The target is 3-methyl-2-oxobutanoate hydroxymethyltransferase from Nonlabens.

Target sequence: MSEKQKPAEAVRDFFDFFHKKDTVSMKLMMVDHIILNSLIISETKGRKIIHTPVDSFLKSIAQIPDSVSFEERLIQIKTTNSKDIATVNASYEFYMNEGFTHNGTNVFTLLYIDDKWKIASITDTRQYP

Starting minibinder sequence: SEEEKREIWRSLEELAEWLIRQARERGSDYFLEEAAPIIYRVARHNFKDRRDIEDFLESVRRRYPELREEFEEYIRRRRR

Structure prediction before any mutation:
């Protein structure tokens, strides 16, 4: 029996690579032309939507200084799976040097291609309380 | 210990530099708006003494003038 990977397991693998700054493995999990969008929410500054090119996203992660620790801590994960397409909603808290910086929710869209889940988009919110 | 404080200071300086580099390279001031609360929160978590926090934040404002207004606005609102 061939075990099809669950979409949530793919998302956890992605964050494992993220925490290792393994941007090569992160990119291999993505479709070409992946869409990365964020909603930035500030009580003092309002709301802003940004689009991030994938190479800028990966470069920024690779450049995080080795002296700086960081963790995107997933709090609650909710998956909707319809055969070859899935969404994974993962609420999170973000920590740098063990200090809480912001929280939000990630929504991953995934497509099943070549016996694996590939990430087609990541849309997130970031709240700076 | 003073050695621990020095290592915290160095790591937070590298964090601030990384945040500013992201803002500069992307040509978007949205990272400046995010950088101030990140730097402030991490400094508050890592330094035990308020004086060390204030000294560090002053050093960042001096090195990165583009953050000056963002820090002042963020800190002022949190005092309330």
């Amino acid at each position: 029996m061939s075990e099809k990977q669950k979409p949530a397991e793919a998302v956890r693998d992605f964050f494992d690579f993220f925490h290792k700054k393994d941007t090569v493995s992160m990119k291999l999990m993505m479709v070409d032309h992946i869409i990365l969008n964020s909603l930035i929410i500030s009580e003092t500054k309002g709301r802003k939507i940004i689009h991030t090119p994938v190479d800028s996203f990966l470069k920024s992660i690779a450049q995080i200084p080795d002296s700086v620790s960081f963790e995107e801590r997933l709090i609650q994960i909710k998956t909707t799976n319809s055969k070859d397409i899935a969404t994974v909603n993962a609420s999170y808290e973000f920590y740098m040097n063990e200090g809480f910086t912001h929280n939000g929710t990630n929504v991953f869209t995934l497509l099943y291609i070549d016996d694996k889940w590939k990430i087609a988009s990541i849309t997130d919110t970031r709240q700076y309380p | 210990s003073e050695e621990e404080k020095r290592e915290i200071w160095r790591s937070l300086e590298e964090l601030a530099e990384w945040l500013i580099r992201q803002a500069r390279e992307r040509g978007s001031d949205y990272f400046l708006e995010e950088a101030a609360p990140i730097i402030y929160r991490v400094a508050r978590h890592n330094f035990k003494d308020r004086r060390d926090i204030e000294d560090f934040l002053e050093s960042v404002r001096r090195r990165y003038p583009e953050l000056r207004e963002e820090f002042e606005e963020y800190i002022r609102r949190r005092r309330r």

Every structure and outcome here is a computational prediction, not a laboratory measurement.

Should I expect the binder changes p.Glu14Ile and p.Asp29Asn to leave binding intact, or alter it?

Prediction: Alter it, for the worse, so the starting binder remains the reference, the best design so far. Ile14 still rests against the target's Pro65 but cannot hydrogen-bond to its Ser67, and binder Ser11 loses hold of that serine too. Position 29 has no lasting contact either way, which makes Ile14 the likelier cause.

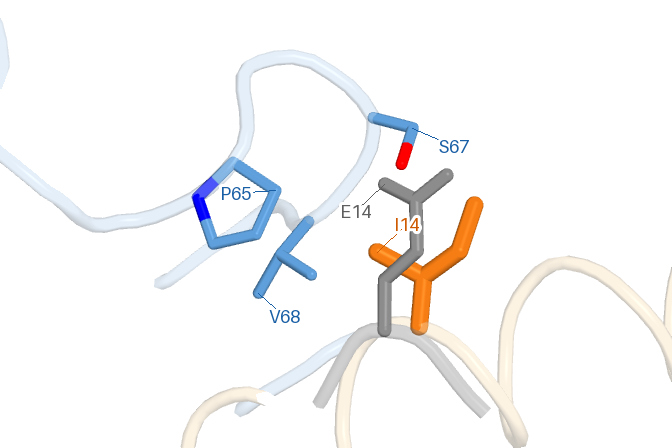
The p.Glu14Ile change, with the old side chain in gray, the new one in orange and target Pro65, Ser67 and Val68 in blue. Dashes in these pictures mark polar contacts in a single prediction; only those that persist from model to model count as bonds in the text.

Are p.Leu12Phe and p.Arg41Asn tolerated without loss of affinity?

Prediction: No, expected affinity falls sharply. Phe12 gains contact with target Asn97 and Gly99. However, the long Arg41 spans the target's Phe100, Thr101 and Pro129 backbone, while the shorter Asn41 reaches only Thr101. That lost reach may explain part of the drop.

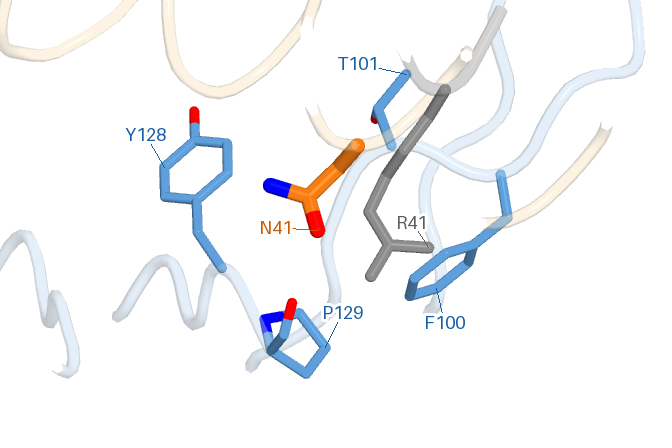
The p.Arg41Asn change beside target Phe100, Thr101, Tyr128 and Pro129.

Where does a design with p.Leu12Arg and p.Glu73Leu stand relative to the reference?

Prediction: Far behind it. Arg12 leans on target Asn97, which leucine only grazes, and position 73 skims target Thr44 before and after. The contacts do not explain so large a loss.

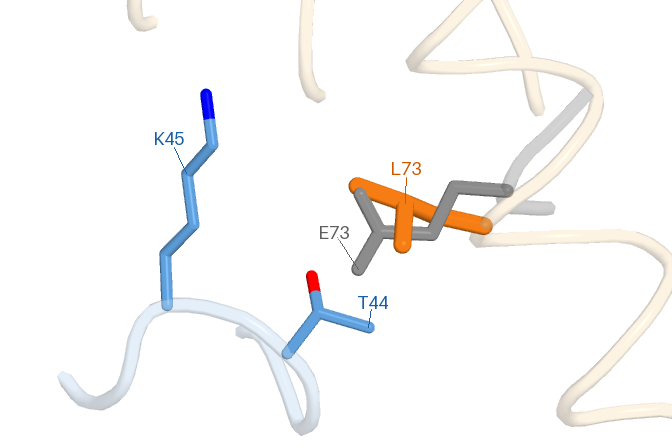
The p.Glu73Leu change near target Thr44 and Lys45.

Should I expect p.Ser11Pro and p.Val42Leu to preserve binding, or shift it?

Prediction: Shift it, much for the worse. Pro11 loses serine's hydrogen bonds to target Ser67 and Asn97, and proline tends to disrupt helices. Leu42 keeps target Met96 but trades Asn97 for Gly99 and Thr101, while binder Arg41 and His45 lose contacts. A distorted helix, crowding by the larger leucine, or both could be responsible.

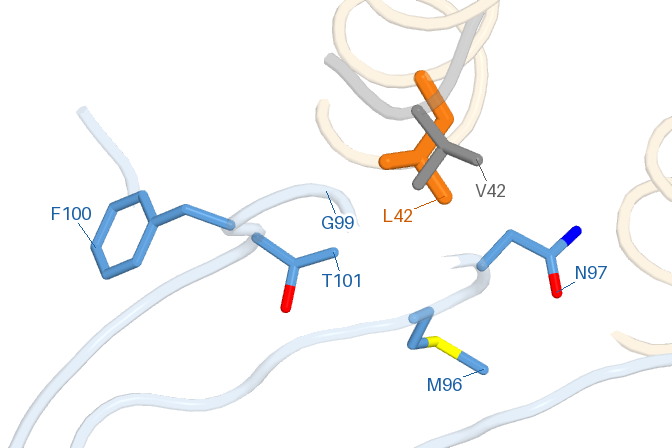
The p.Val42Leu change among target Met96, Asn97, Gly99 and Thr101.

Can the binder take p.Ser11Trp and p.Val42Thr without losing affinity?

Prediction: No, modelled affinity drops steeply. Trp11 touches target Asn97 but makes neither of serine's hydrogen bonds. Thr42, similar to valine in size but polar, gives up target Asn97 and only brushes Met96 and Thr101. Bulk at 11 and polarity at 42 are both plausible causes.

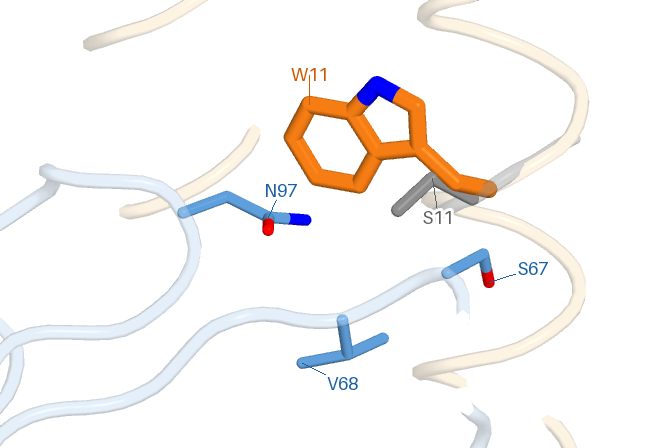
The p.Ser11Trp change beside target Ser67, Val68 and Asn97.

How does a design with p.Glu70Lys and p.Arg78Tyr compare with the reference?

Prediction: It falls behind. Reversing the charge at 70 removes a salt bridge to target Lys45, and Tyr78 lacks arginine's hydrogen bond to the target's Pro129 backbone. Binder Pro37 and Arg41 also slip off target Tyr128 and Thr101, respectively, suggesting a wider loosening.

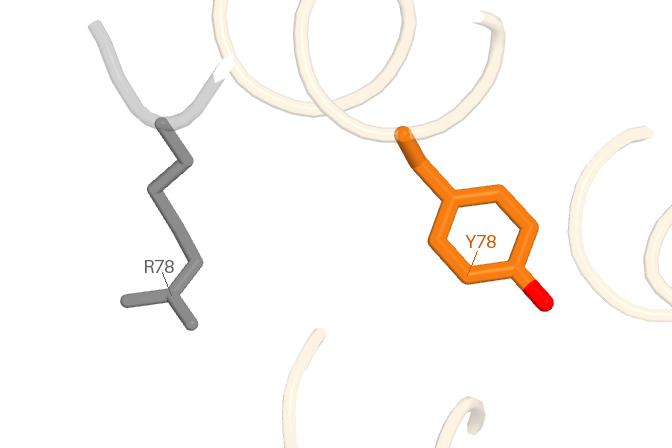
The p.Arg78Tyr change, with the old binder laid onto the new pose and no target residue near enough to draw.

Will p.Trp18Thr and p.Glu34His leave binding intact, or alter it?

Prediction: Alter it, greatly for the worse. Trp18 covers the target's Gln63, Ile64, Pro65 and Met96 and hydrogen-bonds to its Ser60 backbone, whereas little Thr18 retains only Gln63 and Pro65. His34 still touches target Tyr128 but loses glutamate's hydrogen bond to it, along with the contact to target Ile40 and the salt bridge to Arg126. Both original residues look like anchors, though their contributions cannot be separated.

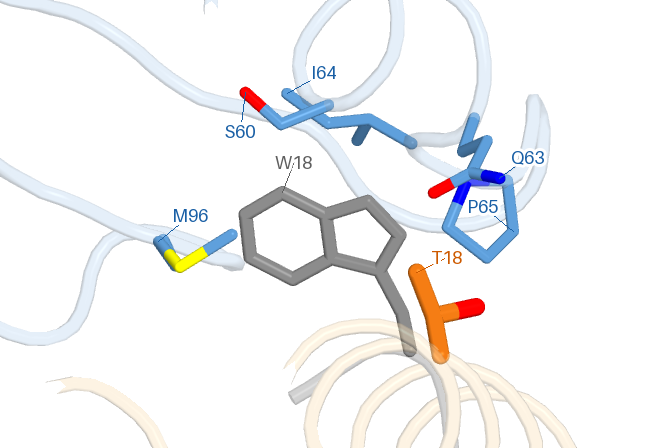
The p.Trp18Thr change facing target Ser60, Gln63, Ile64, Pro65 and Met96.

Are p.Ser11Thr and p.Arg26Ala tolerated without loss of affinity?

Prediction: Yes, expected affinity is about the same, and the reference stays. Thr11 loses serine's hydrogen bonds but nestles against target Ser67 and Val68, while binder Leu12 and Asn46 add contacts to target Asn97, perhaps compensating. Ala26 gives up only glancing contacts.

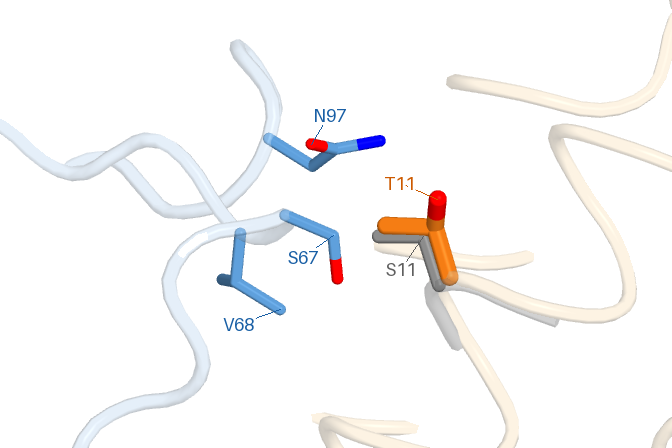
The p.Ser11Thr change beside target Ser67, Val68 and Asn97.

Where do p.Leu15Glu and p.Tyr30Leu put the binder relative to the reference?

Prediction: Behind it. Glu15 adds a hydrogen bond to target Asn97, Leu30 reaches target Ile50 as well as Lys48, and binder Glu33 forms a salt bridge with that lysine. Yet Glu15 also puts a charge against the target's hydrophobic Val68 and Met96, which may cost more than these contacts repay.

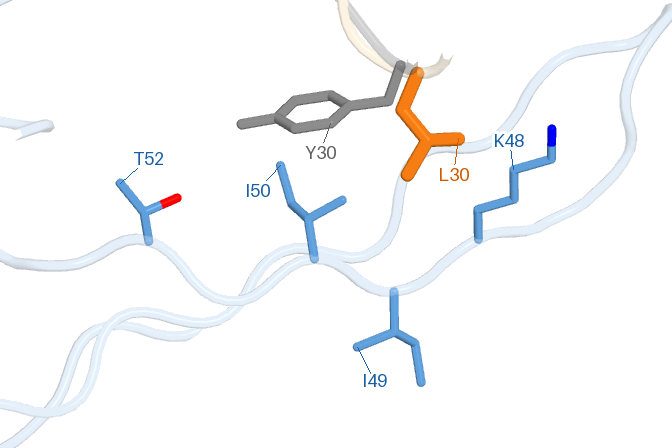
The p.Tyr30Leu change near target Lys48, Ile50 and Thr52.

Should I expect p.Glu14Ile and p.Glu70Gln to preserve binding, or shift it?

Prediction: Shift it, for the worse. With Ile14, binder positions 11 and 14 again let go of target Ser67. Neutral Gln70 also cannot keep the salt bridge to target Lys45, so either change could contribute.

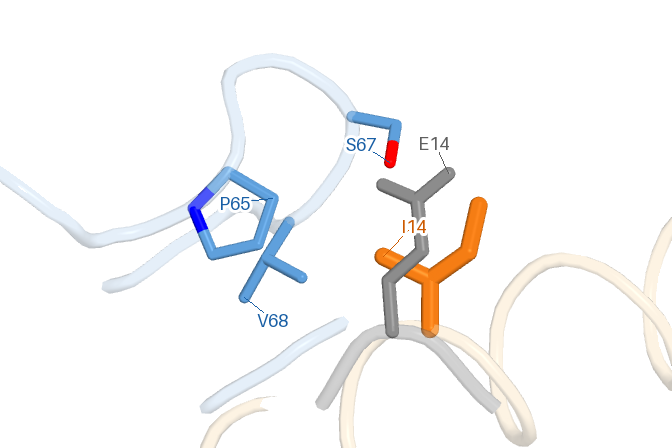
The p.Glu14Ile change with target Pro65, Ser67 and Val68.

Does affinity hold up under p.Gln22Leu and p.Tyr74Phe?

Prediction: Yes, computed affinity is essentially unchanged, and neither change is kept. Leu22 lies against target Ser60 as glutamine does. Phe74 lacks the hydroxyl that bonds to the target's Pro129 backbone, so that bond appears dispensable.

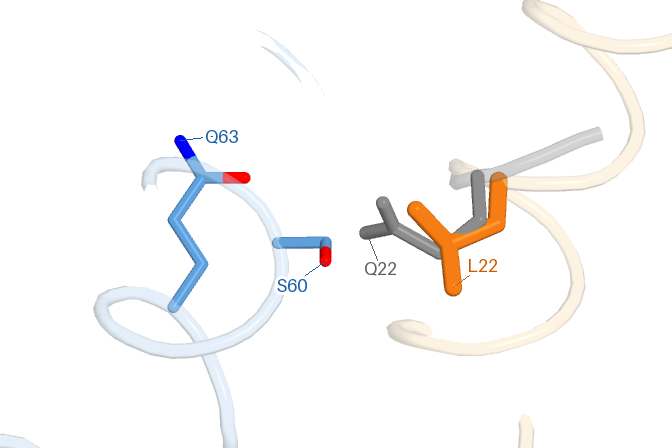
The p.Gln22Leu change near target Ser60 and Gln63.

Where does a design with p.Tyr30Ile and p.Phe31Val stand against the reference?

Prediction: Ahead, and it becomes the new reference. Ile30 gives up tyrosine's contact with target Lys48 and just grazes Arg126. Val31 settles onto target Ile40 and Ile50, whereas phenylalanine has no lasting contact. Binder Gln22 and Asp29 also gain hydrogen bonds to target Gln63 and Thr52, respectively. The smaller pair may let the start of the binder's second helix fit this hydrophobic patch better.

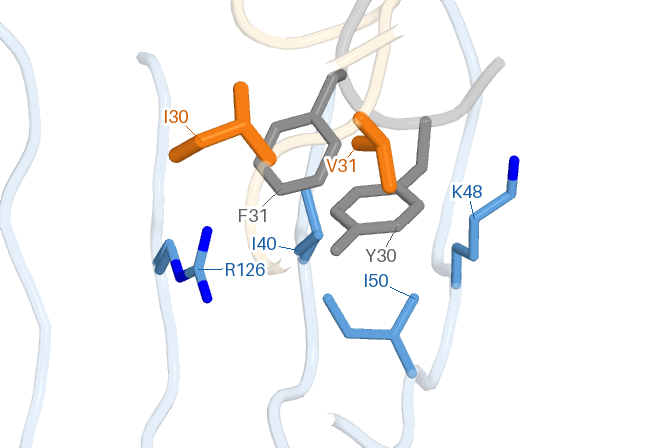
The p.Tyr30Ile and p.Phe31Val changes near target Ile40, Lys48, Ile50 and Arg126, with the old binder laid onto the new pose.

Will p.Glu14Tyr and p.Glu33Asp leave binding intact, or alter it?

Prediction: Leave it intact, and the reference is unchanged. Asp33 preserves the salt bridge to target Lys48. Tyr14 stays on target Pro65 without the hydrogen bond to Ser67, so losing that bond alone probably does not explain the Ile14 results.

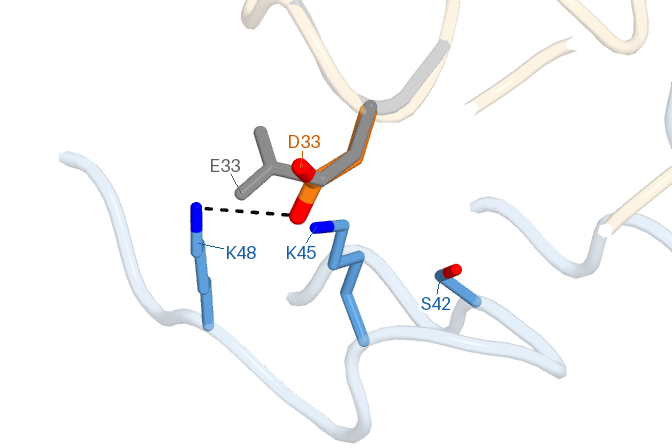
The p.Glu33Asp change beside target Ser42, Lys45 and Lys48.

Are p.Pro37Ile and p.Glu70Asp tolerated without loss of affinity?

Prediction: Yes, modelled affinity even improves, and both join the reference. Ile37 keeps the contact with target Tyr128, and Asp70 keeps the salt bridge to target Lys45. Binder Arg26 now engages the target's Ile50, His51 backbone and Thr52, while binder Gln22 and Asp29 lose their recently gained bonds. Removing a proline from the second helix may help it settle, although neither change is tested alone.

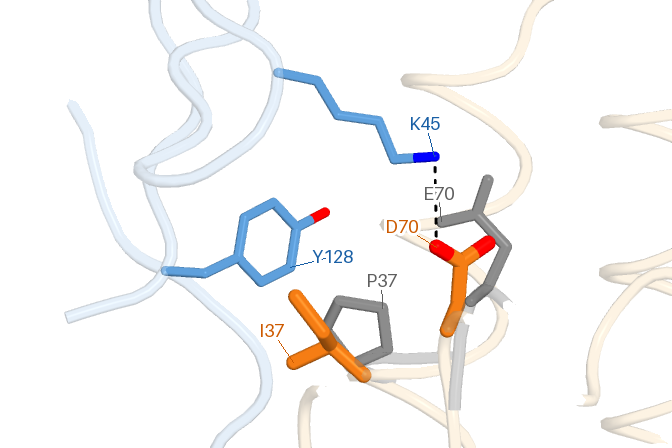
The p.Pro37Ile and p.Glu70Asp changes with target Lys45 and Tyr128.

How does a design with p.Leu32Arg and p.Leu57Ile compare with the reference?

Prediction: About level, and it is not carried forward. Neither original leucine holds on to the target, nor does Ile57. Arg32 brings a positive charge near target Lys45, but any repulsion seems small or offset, perhaps by a new hydrogen bond from binder Asn46 to target Asn97.

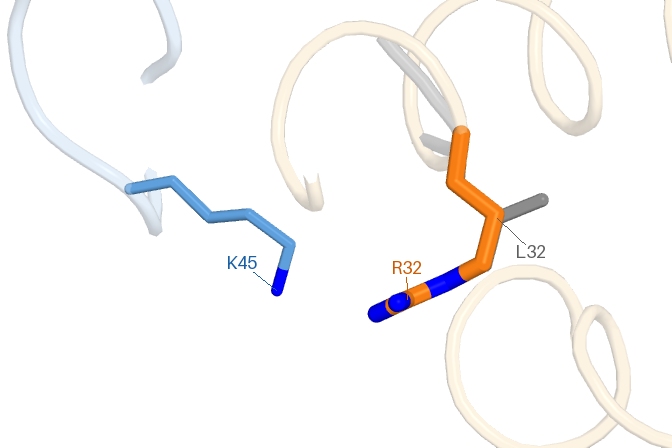
The p.Leu32Arg change near target Lys45.

Should I expect p.Arg10Lys and p.Glu14Asp to preserve binding, or shift it?

Prediction: Preserve it, and the reference stays. Both changes conserve charge. Position 10 remains off the interface, and Asp14, though shorter, still touches target Pro65 and hydrogen-bonds to Ser67.

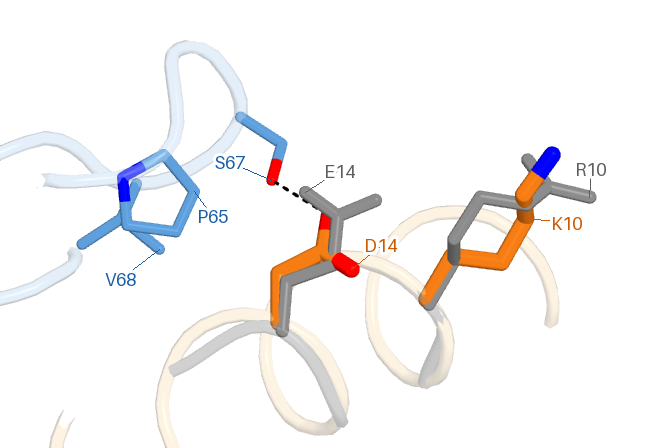
The p.Glu14Asp and p.Arg10Lys changes with target Pro65, Ser67 and Val68.

Can the binder take p.Asp29Asn and p.His45Tyr without losing affinity?

Prediction: No, expected affinity falls. Asn29 leaves target Lys45 to bond with Thr52 and Arg126, and binder Arg26 loses its grip on target Ile50, His51 and Thr52. Tyr45 still lies on target Glu98 and Gly99 but lacks histidine's hydrogen bond to the Glu98 backbone. Either loss could outweigh the gains.

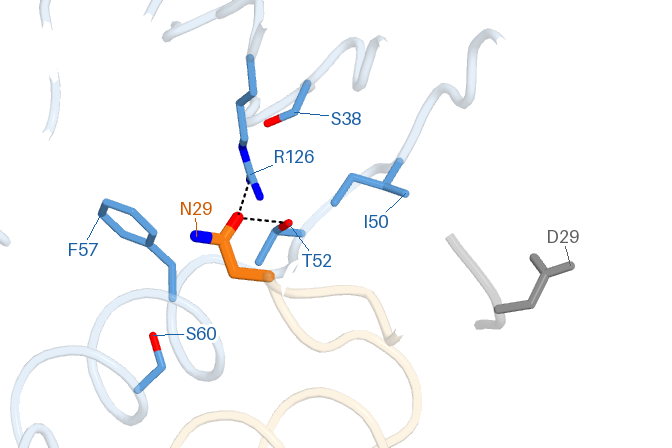
The p.Asp29Asn change near target Ile50, Thr52 and Arg126, with the old binder laid onto the new pose.

The best design overall combines p.Tyr30Ile, p.Phe31Val, p.Pro37Ile and p.Glu70Asp. It is predicted to bind far better than the start, with a confidently modelled interface. In that model, binder Ile30 lies against target Ile40, Ser42, Lys45 and Lys48, while Val31 has no lasting contact, so the roles within this pair are uncertain.

Final sequence: SEEEKREIWRSLEELAEWLIRQARERGSDIVLEEAAIIIYRVARHNFKDRRDIEDFLESVRRRYPELREDFEEYIRRRRR

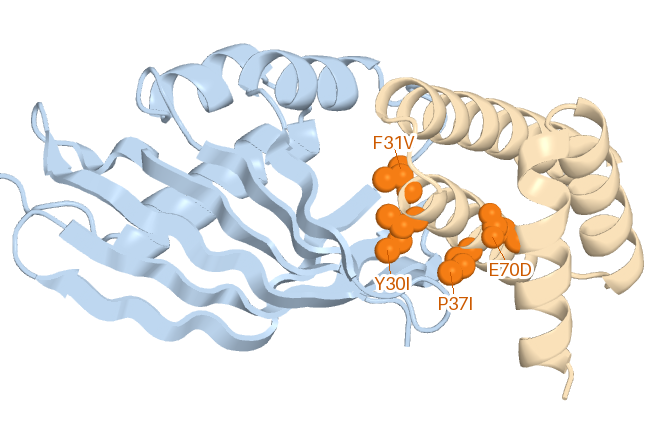
The final complex, with the target in pale blue, the binder in pale orange and side chains that differ from the start as orange spheres.

What does this target want from a binder? Because the changes come in pairs, single-position preferences are inferences. On the binder's first helix, the predictions favor a large aromatic at 18 and a hydrophobic residue at 15, facing the target patch around Pro65, Val68 and Met96. Position 11 suits a small serine or threonine, and 14 accepts glutamate, aspartate or tyrosine.

On the second helix, they favor compact, branched hydrophobic residues at 30 and 31, and isoleucine over proline at 37. They also favor keeping binder Glu34 against target Arg126 and Tyr128, and the binder's long Arg41, nonpolar Val42 and hydrogen-bonding His45 along the target stretch from Met96 to Thr101. On the fourth helix, an acid at 70 suits target Lys45.

The choices to avoid, each seen only in designs predicted to bind worse, include proline or tryptophan at 11, phenylalanine or arginine at 12, isoleucine at 14, glutamate at 15, asparagine at 29, short replacements at 18 or 41, and loss of the negative charge at 34 or 70.